An arginine stands out on one helix of our target, a DUF4174 domain-containing protein from Psychroflexus, its charge bordering a greasy stretch of proline, methionine, alanine and isoleucine. Facing it is a three-helix minibinder of 64 residues. Every structure and every effect on binding here comes from computation, not experiment.

Target sequence: MKFLIGFILFNFMMSSQGFNDKRILVLTAKEMTSEVTEQLDRLQKNSLEVEKRRLAIFTLINGKVKAIINSSDRSLEFVTKNKDDFTETSTLTLYLIGLDQGLKNTFKGLENPQQIFRHIDNMPMRQAEIRINRE

Starting binder: MTKEEAIKFFKEIIEELEKKRGESEAIDKAINAAEAILEVIEENEIEKGEDFVQYYMSILKKLQ

Structure prediction before any mutation:
């Protein structure tokens, strides 16, 4: 037990350096448009499915990061620190970031939340969560 | 941490915890969680096994 506990603590420290507590969706655009507003409305109407997937939602518009749904201190720090990695386009773009801080998918334009959820549900970590939480 | 290293990690945890199966609800839940995670790791290509270890640690913390 002591040796196993020491090994677990060591790996936990390493994982915290390269790991987020939330999956992240960043909505980028050069300005707030009706398309951005519609996308946020769709996501907010699905807030339970968003929360169930540990998904934090942010906007990044004209260089300004804003937390919208389900954010945490760690997820906000990640987006703020890495905001230059989310290229703003003339139209709405969505960046989906996994718990491993990796870019998993990019959606261009208005997107059905169910498509975003499908991408998340195909992630191995999400599959583990589904089984353990009996979803 | 590679897929193979993660598999070894969870197999070793399961082996050690199985010696204590039935001693408490927390131990039984810890075994079941490790088995579920191992199954997913074996079924998929994974890039960072550390993510699964971190998740498992969060589960163990809730069982305290």
């Amino acid at each position: 037990m002591k040796f196993l506990i020491g090994f677990i603590l060591f790996n936990f420290m390493m994982s915290s350096q390269g790991f987020n507590d939330k999956r992240i969706l960043v909505l980028t655009a050069k300005e707030m448009t009706s398309e951005v507003t519609e996308q946020l409305d769709r996501l907010q109407k699905n807030s339970l499915e968003v929360e169930k997937r540990r998904l934090a939602i942010f906007t990044l518009i004209n260089g300004k990061v804003k937390a919208i749904i389900n954010s945490s201190d760690r997820s906000l720090e990640f987006v703020t620190k890495n905001k230059d990695d989310f290229t703003e386009t003339s139209t709405l773009t969505l960046y989906l970031i996994g718990l491993d801080q990796g870019l998993k998918n990019t959606f261009k334009g208005l997107e059905n939340p169910q498509q975003i959820f499908r991408h998340i549900d195909n992630m191995p970590m999400r599959q583990a969560e589904i089984r353990i939480n009996r979803e | 941490m590679t897929k193979e290293e993660a598999i070894k990690f969870f197999k070793e945890i399961i082996e050690e915890l199985e010696k204590k199966r039935g001693e408490s609800e927390a131990i039984d839940k810890a075994i079941n969680a490790a088995e579920a995670i191992l199954e997913v790791i074996e079924e998929n290509e994974i890039e960072k096994g550390e993510d699964f270890v971190q998740y498992y640690m969060s589960i163990l913390k809730k069982l305290q």

That arginine, target R131, forms salt bridges with binder E39 and E43. From here on, residues belong to the binder unless marked as the target's. Each variant is built on and compared with the current lead, the best design so far.

Problem: D51, in helix 3, rests against target F19 and the like-charged target D100. Gain, loss or no change from D51->S?

Solution: A large predicted loss, with no dependable placement of the binder. Removing a charge repulsion would ordinarily help, so the contacts do not explain this.

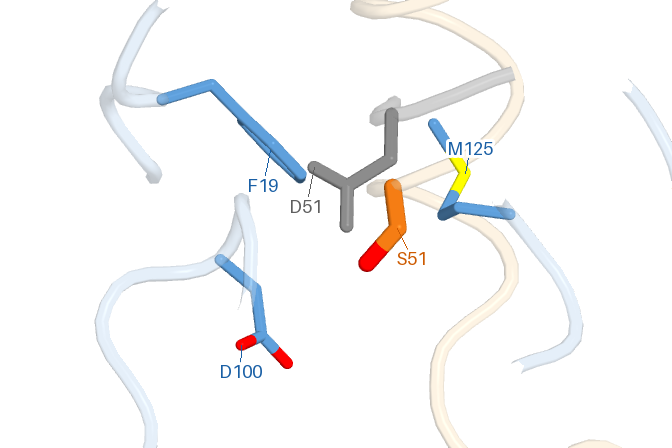
D51->S, with the old side chain gray, the new one orange, and target F19, D100 and M125 blue. Throughout, dashed lines are the polar contacts of just the one model drawn; the discussion ignores those that don't recur across predictions.

Problem: I37 in helix 2 leans on target I132, and loop residue E45 grazes target P124. Might a variant with I37->M and E45->W be expected to bind more poorly?

Solution: Yes, far poorer binding is expected, and the docking becomes uncertain. Flexible methionine or bulky tryptophan could spoil the fit, but we cannot separate them.

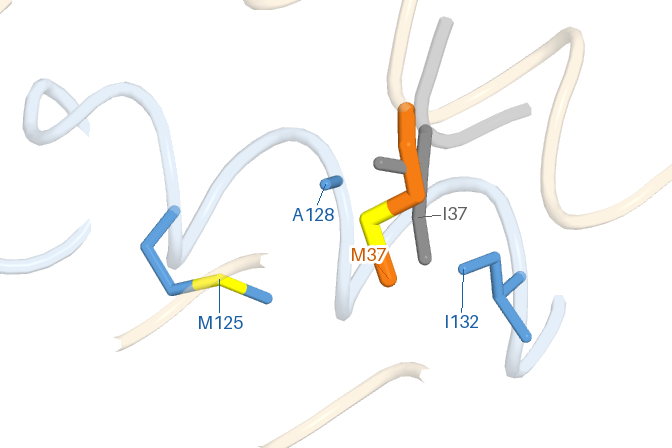
I37->M near target M125, A128 and I132.

Problem: N32 in helix 2 has no lasting contact, while loop residue N44 touches target P124 and hydrogen-bonds to target Q127. In your view, do N32->H and N44->F make the binder stick better?

Solution: Yes, predicted binding improves, and both replacements enter the current lead. H32 reaches target R134, and F44 lies against target P124 and Q127. Either ring may add useful buried surface, although D51 slips off target D100 and Y55 off target A128.

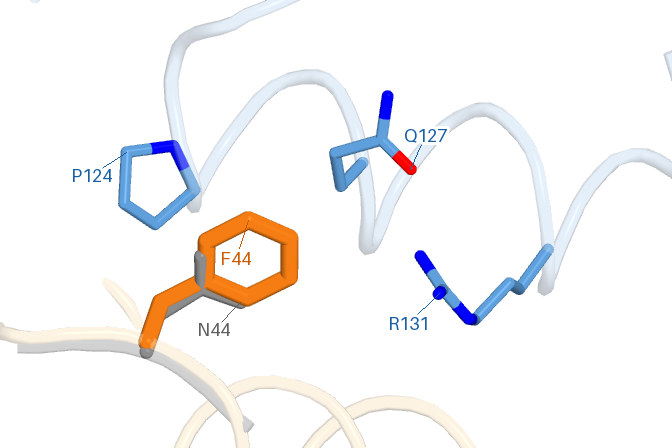
N44->F beside target P124, Q127 and R131.

Problem: Loop residue I46 brushes target P124, and F52 in helix 3 covers target P124, M125 and A128. Do I46->W and F52->I tighten or loosen the modelled complex?

Solution: They loosen it greatly, and the model finds no convincing arrangement. Losing the ring over this nonpolar patch may be costly, or tryptophan may crowd the loop.

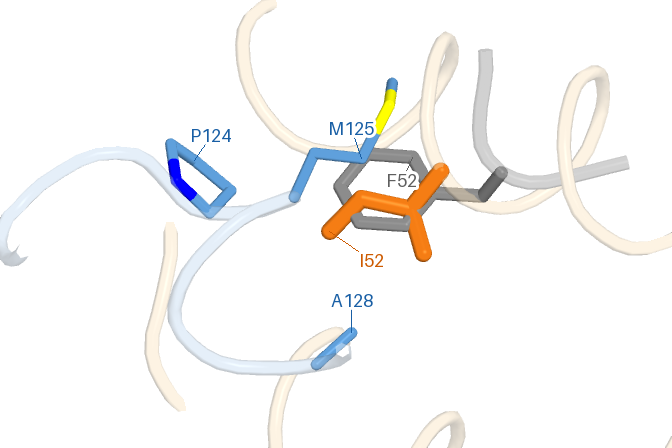
F52->I facing target P124, M125 and A128.

Problem: K20, in helix 1, only just reaches target M1. Gain, loss or no change from K20->F?

Solution: A large computed loss. F20 finds no stable partner on the target, but losing so faint a contact hardly explains the drop.

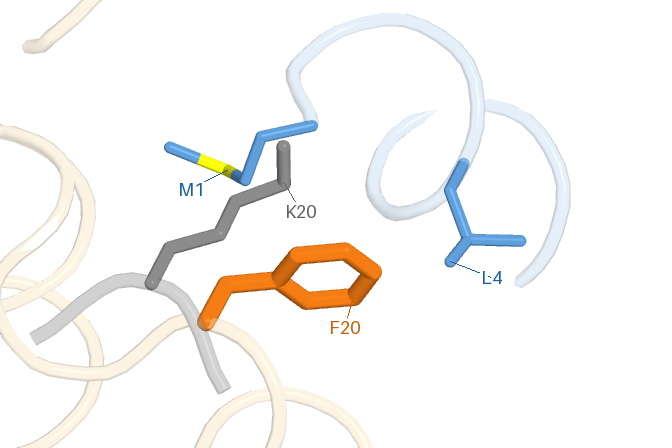
K20->F near target M1 and L4.

Problem: In the current lead, D51 still touches target F19 and lies near the charge of target D100. Might D51->S be expected to weaken binding here?

Solution: No, predicted binding is similar, and the lead stands. S51 keeps contact with target F19, and E47 no longer sits near target D100. The effect of this replacement apparently depends on its surroundings.

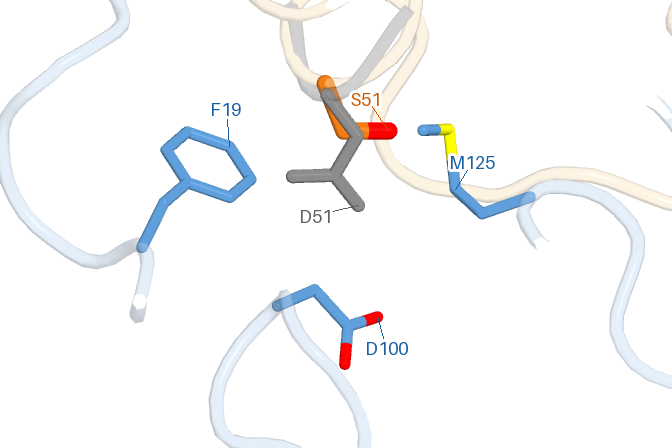
D51->S beside target F19, D100 and M125.

Problem: F9 in helix 1 contacts target I8, and V40 in helix 2 nestles among target P124, Q127, A128 and R131. Would you say F9->L and V40->I improve the grip?

Solution: No, predicted binding worsens. L9 skims target F7, and I40 keeps valine's partners. New contacts elsewhere, including L17 with target L4 and V53 with target F12, do not compensate. Isoleucine may be too large, or the F9 ring may be missed.

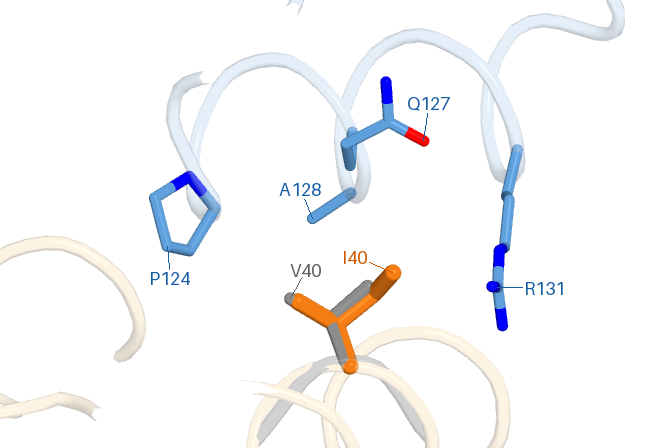
V40->I among target P124, Q127, A128 and R131.

Problem: F44 lies on target P124 and Q127, and Q54 in helix 3 meets target F12 and F19. In the model, do F44->Y and Q54->N tighten or loosen the complex?

Solution: Neither, the modelled strength is about the same, and we keep the lead. Both retain their partners and add hydrogen bonds, Y44 to target Q127 and N54 to the backbone of target S15. Packing lost elsewhere, at target F19 and A128, may offset these.

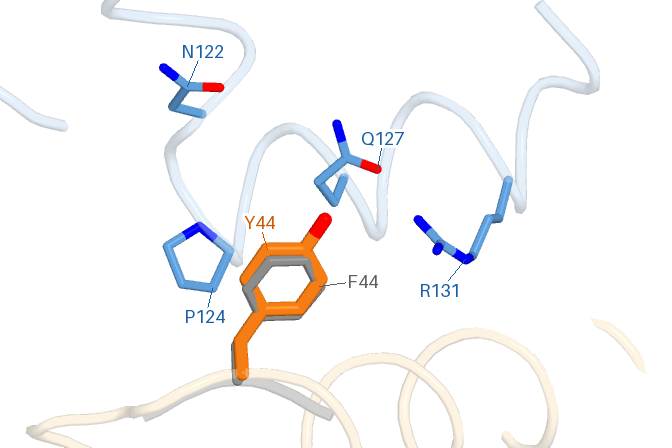
F44->Y beside target N122, P124, Q127 and R131.

Problem: E16 in helix 1 grazes target L4, while V40 sits against target P124, Q127, A128 and R131. Gain, loss or no change from E16->W with V40->F?

Solution: A large predicted loss, leaving the binder's position unresolved. Phenylalanine plausibly overfills valine's space, though this pair alone cannot assign blame.

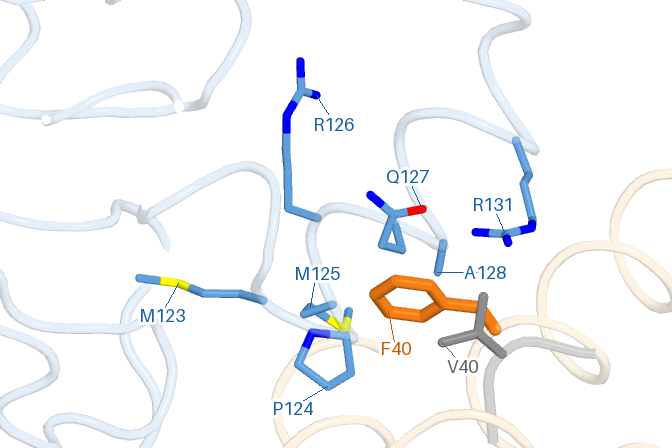
V40->F, laid onto the earlier design's pose, with target residues M123 through A128 and R131.

Problem: Loop residue R21 makes no consistent contact with the target. Might the R21->K variant be expected to bind more poorly?

Solution: No, similar binding is expected, so R21 stays. K21 is equally unengaged, though E50 picks up target M14. Keeping the charge away from the interface probably disturbs little.

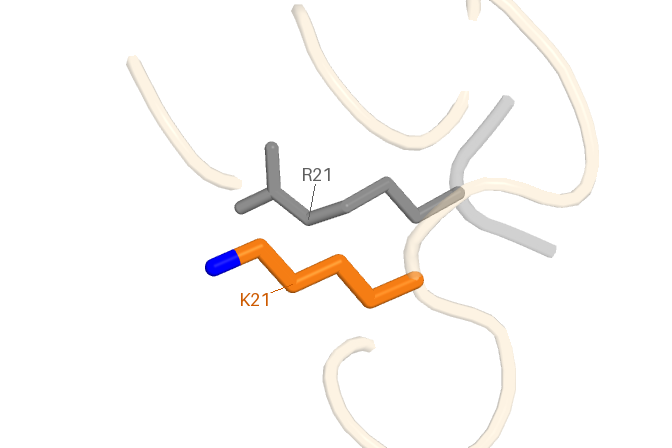
R21->K, with no target residue close enough to draw.

Problem: G49, early in helix 3, has no regular partner on the target. What do you think: does G49->P make the binder hold on better?

Solution: Yes, computed binding improves, and P49 joins the current lead. It has no steady contact either. E16 gains target M1, while K48 and E50 leave target F19, which offers no clear explanation. Proline may help by stiffening the start of the helix.

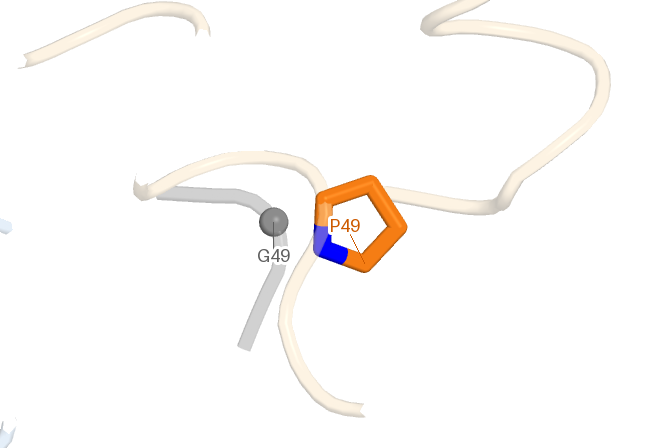
G49->P, with no target residue within drawing range.

Problem: I41 in helix 2 does not engage the target, and D51 remains against target F19, near target D100. Do I41->V and D51->S tighten or loosen the modelled complex?

Solution: They tighten it in the model, and both are carried forward. V41 stays unengaged, and S51 keeps target F19. K48 hydrogen-bonds to the backbone of target D100 and Y55 reaches target F19, although contacts with target F12 and A128 are lost and K62 nears the like-charged target R54. Since D51->S has not helped alone, any benefit from removing its charge may depend on V41 or P49.

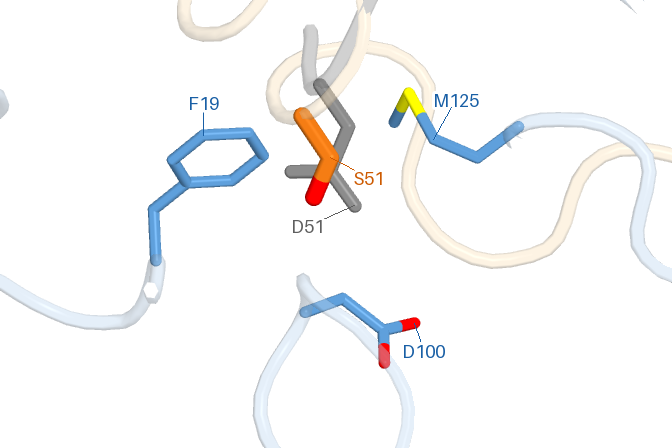
D51->S with target F19, D100 and M125.

Problem: V40 still fits among target P124, Q127, A128 and R131. Gain, loss or no change from V40->L?

Solution: A large predicted loss. L40 misses target P124, and although I59 gains target I132, H32 loses its packing against target I132 and R134 and its hydrogen bond to the former's backbone. The longer side chain probably levers helix 2 out of position.

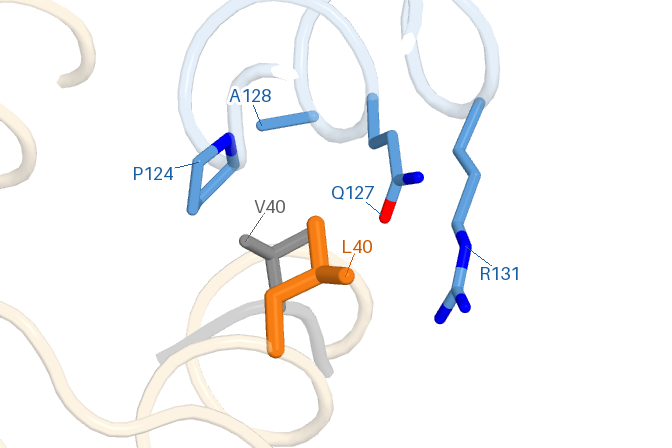
V40->L among target P124, Q127, A128 and R131.

Problem: F52 now spans target P124 and M125. Might we expect the F52->L variant to bind more poorly?

Solution: Yes, poorer binding is expected. L52 reaches only target M125, and Y55 trades target F19 for target A128. Leucine seems too small to cover what the ring covers.

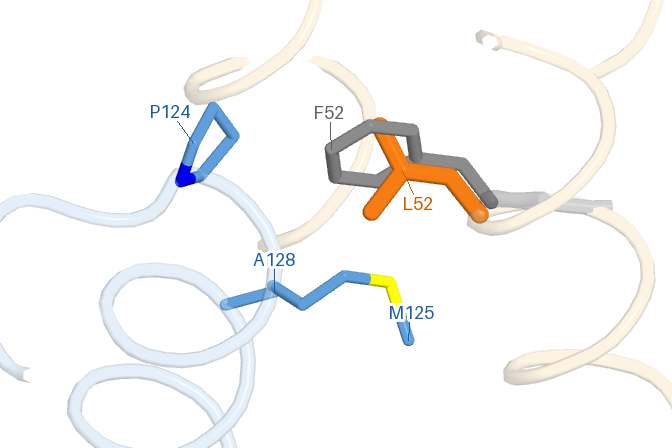
F52->L facing target P124, M125 and A128.

Problem: With F52 on target P124 and M125, and Q54 on target F19, would you judge that F52->A and Q54->S make the binder stick better?

Solution: No, predicted binding is worse. S54 retains target F19, but A52 holds only target M125, and Y55 again loses target F19. The resemblance to F52->L suggests the missing ring, without clearing S54.

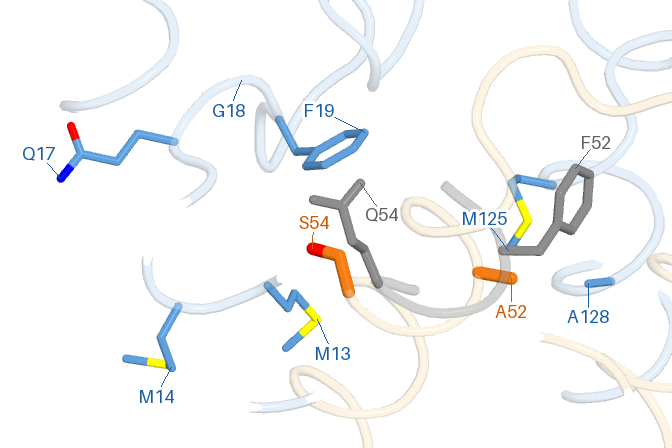
Q54->S and F52->A, with target residues including F19, M125 and A128.

Problem: E16 lightly touches target M1, and Y55 in helix 3 lies across target F19, M125, E129 and I132. Do E16->F and Y55->F tighten or loosen the modelled complex?

Solution: Neither, computed binding holds roughly level, and the lead is retained. F16 remains marginal, while F55 keeps tyrosine's partners and adds target L99. The hydroxyl therefore looks dispensable.

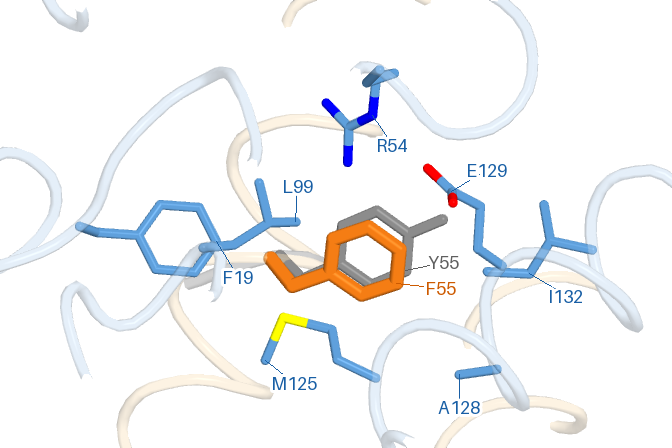
Y55->F amid target residues including F19, L99, M125, E129 and I132.

Problem: E16 has only that glancing contact with target M1. Gain, loss or no change from E16->W alone?

Solution: No real change is predicted, so E16 stays, even though W16 settles against target M1. This hints that V40->F drives the earlier paired loss, although the lead has since changed.

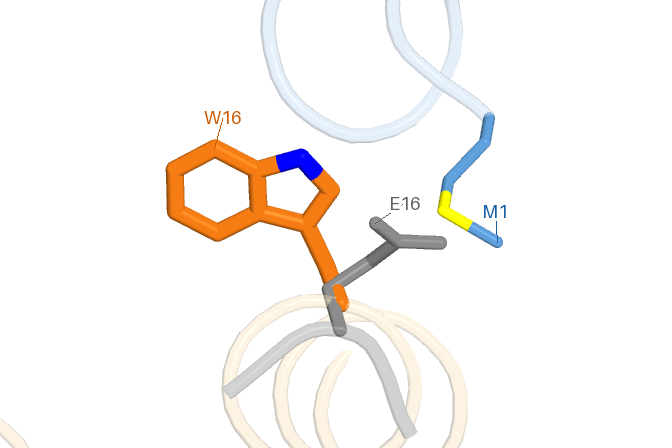
E16->W beside target M1.

The best design carries N32->H, I41->V, N44->F, G49->P and D51->S. It is predicted to bind far better than the start, with a confidently modelled interface.

Final binder: MTKEEAIKFFKEIIEELEKKRGESEAIDKAIHAAEAILEVVEEFEIEKPESFVQYYMSILKKLQ

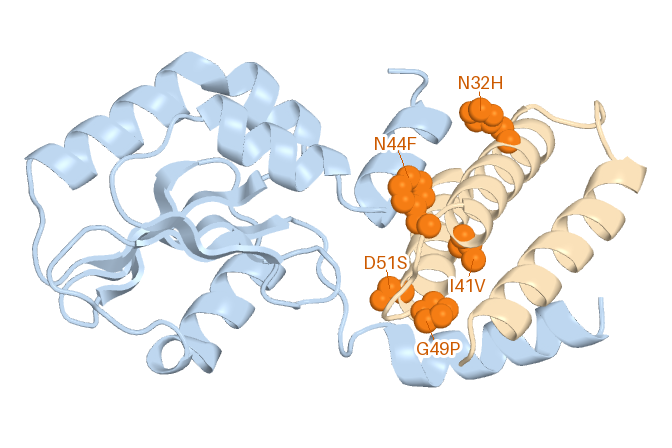
The whole final complex, target pale blue and binder pale orange, with side chains that differ from the start as orange spheres.

What, then, does this target want? The predictions favor a close fit along the target helix from P124 to I132. That means a compact valine at binder position 40, a phenylalanine at 52 over target P124 and M125, and a ring at 55, where tyrosine and phenylalanine appear comparable. The favored design also places an aromatic at 44 against target P124 and Q127, and H32 against target I132 and R134, though these two share their credit. I37 meets target I132, while E39 and E43, never varied, pair with target R131.

Nearby, the predictions favor proline at 49 and serine at 51 in company with V41, with K48 bonding to the backbone of target D100. They argue against enlarging V40, shrinking F52 or putting phenylalanine at 20, and they show no reward for extra bulk at 16.